# Substitutions in a nanobody against a DUF968 domain-containing protein

Target, a DUF968 domain-containing protein: MRSPKRLAEIRKLPCIRCGYPHSQAAHSNFSEHGKGKGIKADDKYTIPLCHSCHQWFDQYRGMGLVESKEWFDKMLEKTERMLNLKDGEVF

Starting nanobody, numbered sequentially rather than by an antibody scheme: QVQLQESGGGLVQAGGSLRLSCKASGIIVRRSLMTWYRQAPGKERELVALIFGVDFIRTVDSVKGRFTISRDNVQNTVYLEMNNLKPEDTAVYYCNADPPGSIRDYWGQGTQVTVSS

All structures and binding effects described here were computed, not measured.

## Step 1: R58K + P100F + I103L

R58K + P100F + I103L was predicted to leave affinity about unchanged. In CDR2, lysine lost R58's hydrogen bond to the backbone of target R81. In CDR3, F100 reached target C18 and G19, while L103, like the isoleucine, lay against target W71 and K74. Gains and losses may have cancelled, and the starting design remained the template.

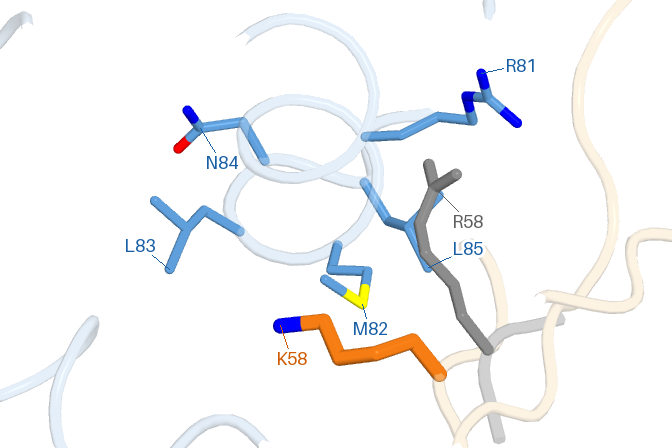
R58K is shown with the old side chain in gray, the new one in orange and target R81 through L85 in blue. In every panel, a dashed line is a polar contact in that particular model; the text counts only contacts that most of the models share.

## Step 2: F52W + G101S

F52W + G101S was expected to enhance affinity and became the template. The CDR2 tryptophan kept phenylalanine's contacts with target P14, I16, G19 and M82, reached R17 and hydrogen-bonded to the C15 backbone. In CDR3, S101 lost glycine's backbone bond to target W71. A ring bearing a hydrogen-bond donor plausibly suited the target loop, although neither substitution was tested alone.

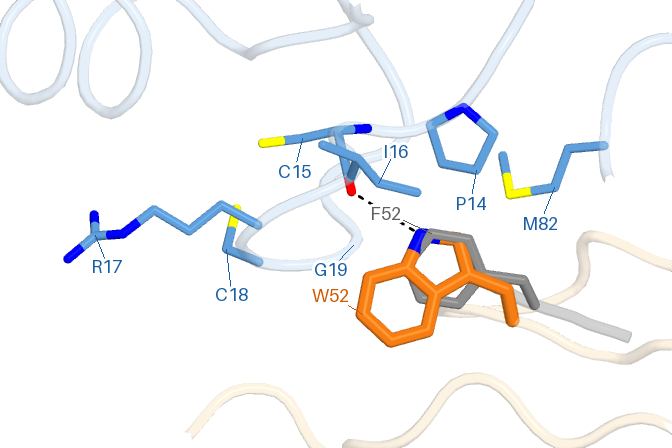
F52W is shown with target P14 through G19 and M82.

## Step 3: L33E + R58T

With L33E + R58T, the nanobody was predicted to bind far more weakly. In CDR1, E33 kept leucine's contact with target K78 and formed a salt bridge with R81, but binder T35 lost its bond to that arginine. T58 exchanged contacts with target M82 and L83 for L85, and the nanobody shifted. The new charge pair apparently could not offset this rearrangement.

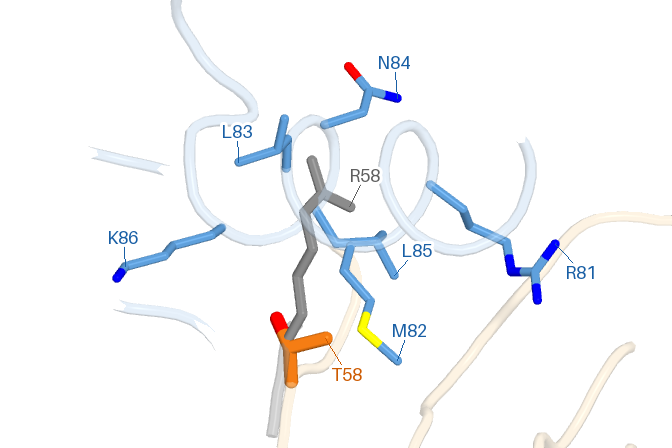
R58T is shown beside target R81 through K86.

## Step 4: L50S

L50S was predicted to be severely damaging. The CDR2 leucine had rested against target R81 and M82, and with serine the nanobody could not be placed reliably. The small polar side chain probably removed essential hydrophobic packing.

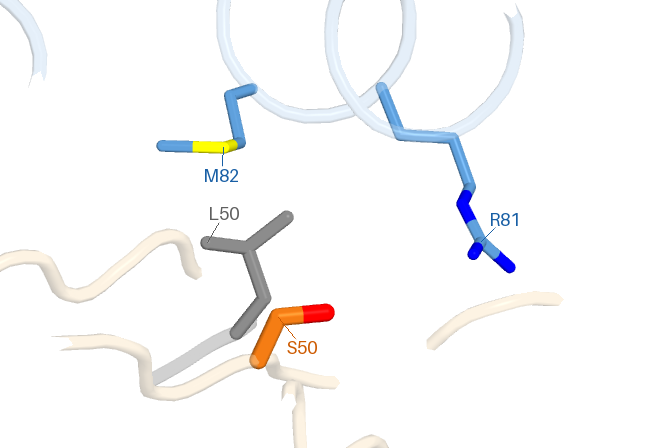
The L50S site is shown with target R81 and M82.

## Step 5: W52D

W52D was expected to reduce affinity sharply. Tryptophan had spanned the target's P14 to G19 loop and helical M82, whereas aspartate gave no dependable binding arrangement. A short, charged group, costly to remove from water, likely could not replace the ring.

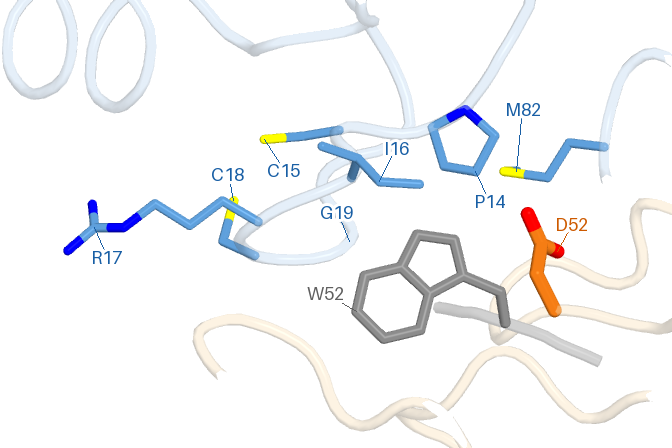
The W52D site is shown with target P14 through G19 and M82.

## Step 6: P100N

P100N was predicted to be helpful and entered the template. Proline had only grazed target R17, and asparagine merely brushed R17 and K78, so direct contacts explained little. Binder I103 regained contact with target W71, perhaps because removing proline's backbone constraint let CDR3 settle differently.

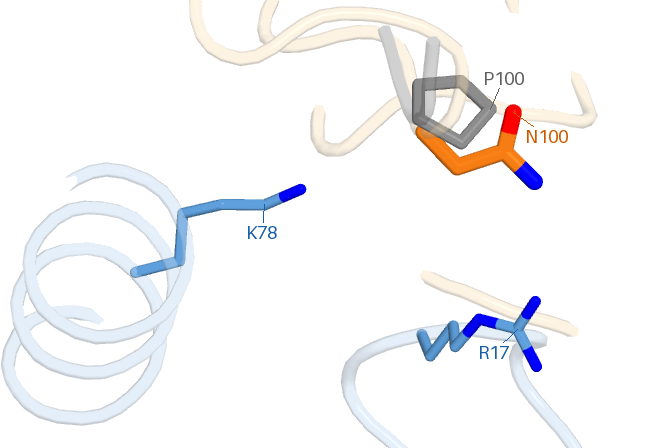
P100N is shown near target R17 and K78.

## Step 7: W52Y + G53S + S101G

W52Y + G53S + S101G was predicted to be harmless but no improvement, so the template stayed. Tyrosine kept tryptophan's bond to the target C15 backbone and added one to I16. S53 bonded to the backbone of target G19, and the restored G101 bonded to target R17 and W71. These extra hydrogen bonds did not explain the flat result.

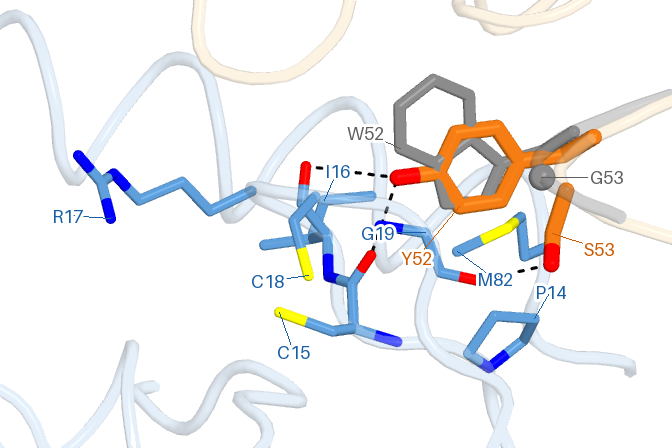
W52Y + G53S is shown with target P14 through G19 and M82.

## Step 8: G53S

On its own, G53S was expected to hurt. Glycine had scarcely met target G19, while serine bonded to its backbone and pressed against P14. Elsewhere in CDR2, however, R58 lost its bond to the target R81 backbone and its contact with M82. The local gain may have come at the expense of fit along the target helix.

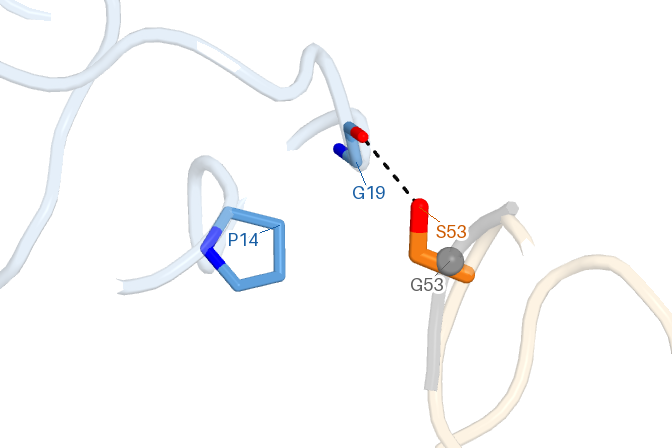
G53S is shown beside target P14 and G19.

## Step 9: T35L + R58I

T35L + R58I was predicted to be very harmful. Leucine could not reproduce threonine's hydrogen bond to target R81, and isoleucine lost arginine's bonds to the target backbone at R81 and L83. Binder L50 also left target R81 and M82 for L85. Both lost bonds and displaced packing may have contributed.

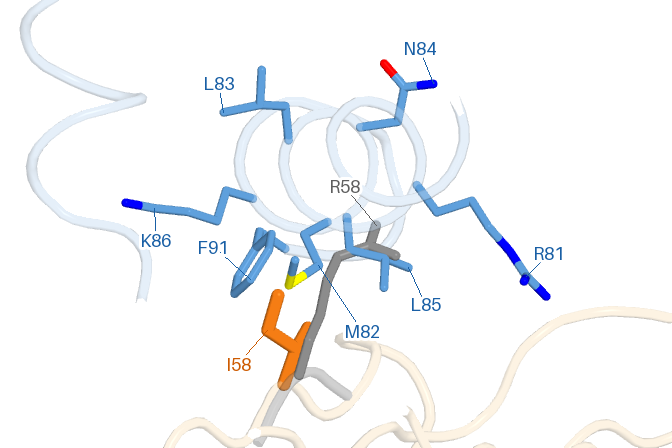
R58I is shown with target R81 through K86 and F91.

## Step 10: G53P

The G53P variant was predicted to bind more weakly. Proline made only glancing contact with target P14 and G19, adding little over glycine, while binder R58 lost its hold on target R81 and M82. Serine had brought the same losses, suggesting that position 53 influenced how the rest of CDR2 sat.

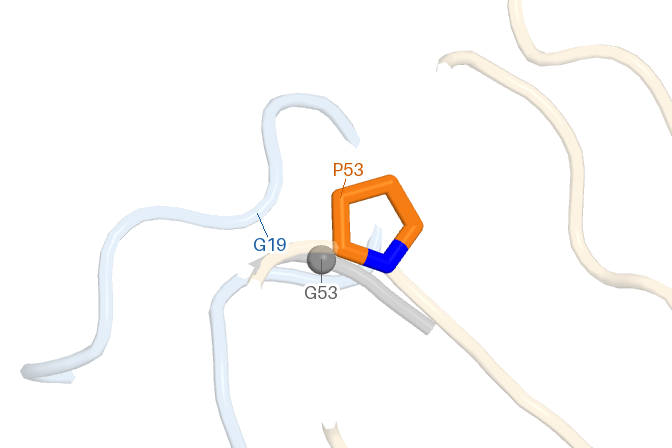
G53P is shown next to target G19.

## Step 11: L33F + W52D + D98E

L33F + W52D + D98E was expected to reduce affinity greatly. In the template, L33 had touched target K78, W52 had covered the target loop, and D98 had formed salt bridges with target K74 and R81. No reliable complex emerged for the variant. W52D alone had done similar damage, so the other substitutions could not be judged.

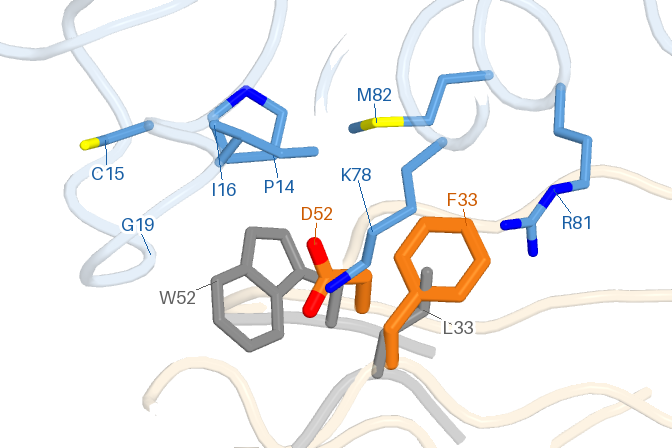
The W52D and L33F sites are shown with target residues including P14, I16, K78 and M82.

## Step 12: G53V + D105E

G53V + D105E was predicted to be harmful. Valine sat more firmly against target G19 than glycine had, but binder W52 lost that contact and its bond to target C15, possibly through crowding. In CDR3, E105 preserved aspartate's salt bridge with target K74 but approached the like-charged E77. Either substitution could have been responsible.

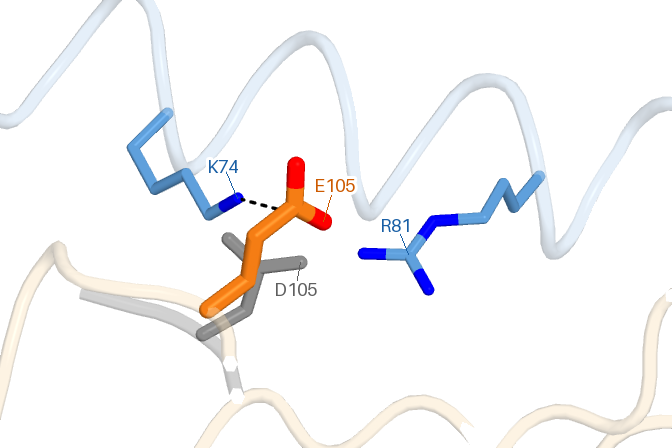
D105E is shown with target K74 and R81.

## Step 13: L33Y + V54A

L33Y + V54A was predicted to be tolerated, without displacing the template. Tyrosine extended leucine's contact with target K78 to I16 and M82 and bonded to the K78 backbone. A54, like valine, hardly reached target G19. Binder Y37 gained a bond to target R81, but binder T35 and R58 lost theirs, which may have evened the balance.

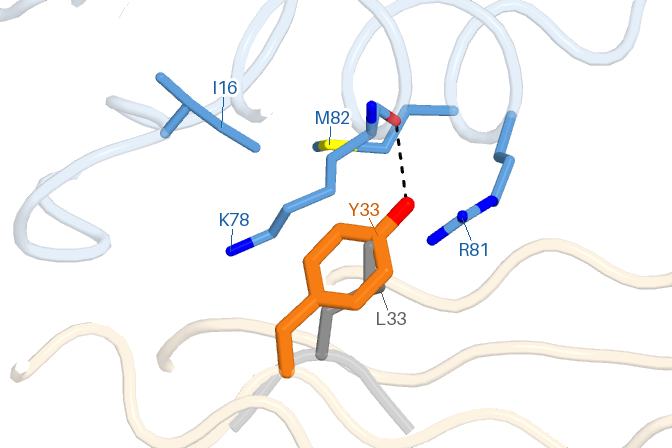
L33Y is shown among target I16, K78, R81 and M82.

## Step 14: G53S + R58N + D98S

G53S + R58N + D98S was expected to have little effect on affinity and was not kept. S53 again bonded to target G19, while N58 replaced arginine's bonds with one to the target M82 backbone. S98 traded aspartate's salt bridges for a hydrogen bond to target R81, and binder D105 paired with that arginine. Since G53S alone had hurt, its companions apparently compensated.

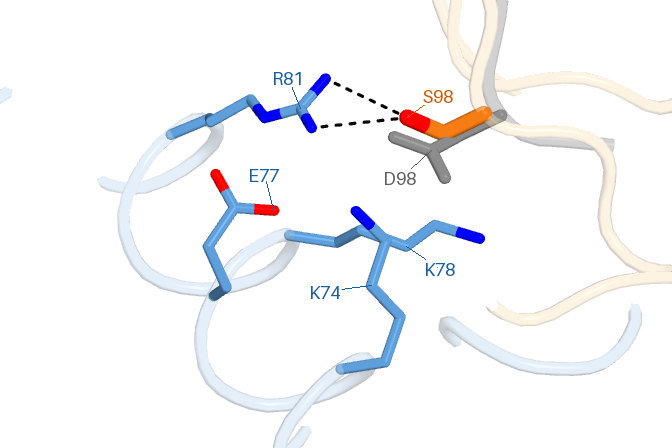
D98S is shown with target K74, E77, K78 and R81.

## Step 15: L50A

L50A was expected to hurt badly. Alanine lost leucine's contacts with target R81 and M82, and the nanobody shifted, bringing its L47 and R58 against target L85. Together with L50S, this suggested that position 50 needed bulk and that being nonpolar was not enough.

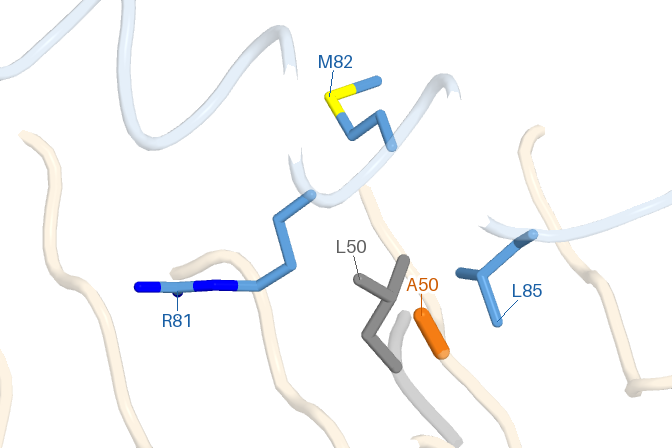
L50A is shown with target R81, M82 and L85.

## Step 16: W52Y + G53S + D98S

With W52Y + G53S + D98S, the nanobody was predicted to bind more tightly and became the template. Y52 retained tryptophan's packing and bonded to the target backbone at I16 as well as C15, while S53 bonded to target G19. S98 hydrogen-bonded to target R81 and removed a negative charge near E77, although binder D105 approached that glutamate as it paired with target R81. Each substitution had appeared earlier in variants that brought no gain, so the benefit seemed to depend on the combination.

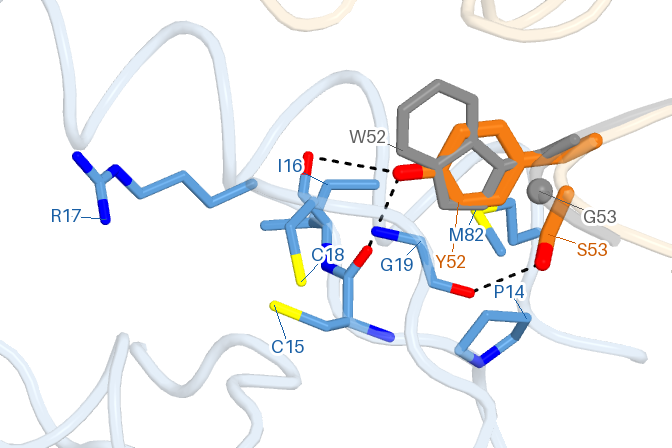
W52Y + G53S is shown against target P14 through G19 and M82.

## Step 17: R58N

R58N was predicted to be neutral, leaving the template unchanged. Asparagine kept arginine's bond to the target M82 backbone but lost its contact with N84, while binder L33 gained contact with target M82. In this setting, a positive charge at position 58 appeared dispensable.

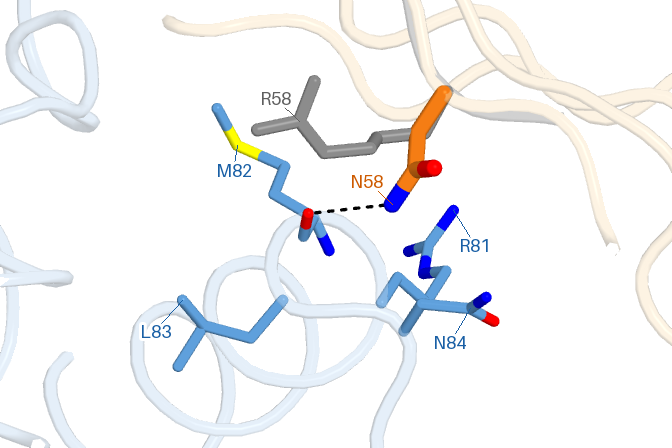
R58N is shown beside target R81 through N84.

## The final design

The best design came from step 16 and was predicted to bind far more tightly than the start, with a confidently modelled interface. Relative to the start, it carried F52Y + G53S + D98S + P100N + G101S.

Final sequence: QVQLQESGGGLVQAGGSLRLSCKASGIIVRRSLMTWYRQAPGKERELVALIYSVDFIRTVDSVKGRFTISRDNVQNTVYLEMNNLKPEDTAVYYCNASPNSSIRDYWGQGTQVTVSS

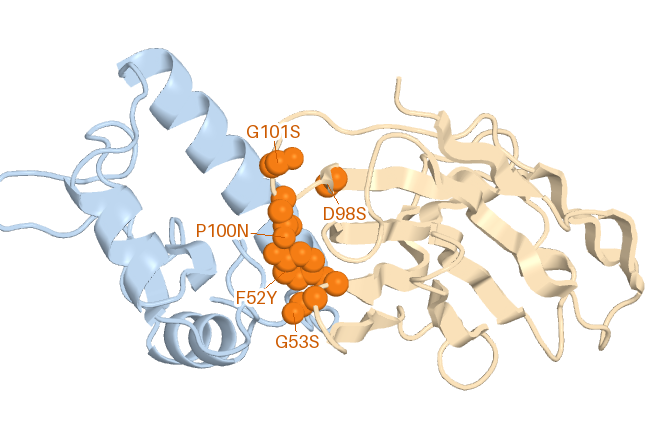
The whole final complex is shown with the target in pale blue, the nanobody in pale orange and the substituted side chains as orange spheres.

## What this target wanted from a binder

The predictions favored a hydrophobic CDR2 core around target M82: a bulky leucine at binder position 50, an aromatic ring at 52, and F56, which was never varied. Tryptophan or tyrosine at 52 could also hydrogen-bond to the backbone of the target loop. Serine at 53 extended that bonding, but was part of a gain only alongside Y52 and S98.

Along the target helix, the favored design surrounded target R81 with polar partners: binder T35, Y37, N96, S98 and D105. Binder I103 covered target W71 and K74, and asparagine was preferred to proline at binder position 100. Position 58 accepted arginine, asparagine or, in combination, lysine.

The predictions argued against shrinking binder L50, putting aspartate at 52, or replacing G53 in isolation. They also disfavored the combinations containing threonine or isoleucine at 58, which drew the binder's contacts toward target L85. New hydrogen bonds or salt bridges were not expected to help when they came at the cost of the existing hold on target R81 and M82.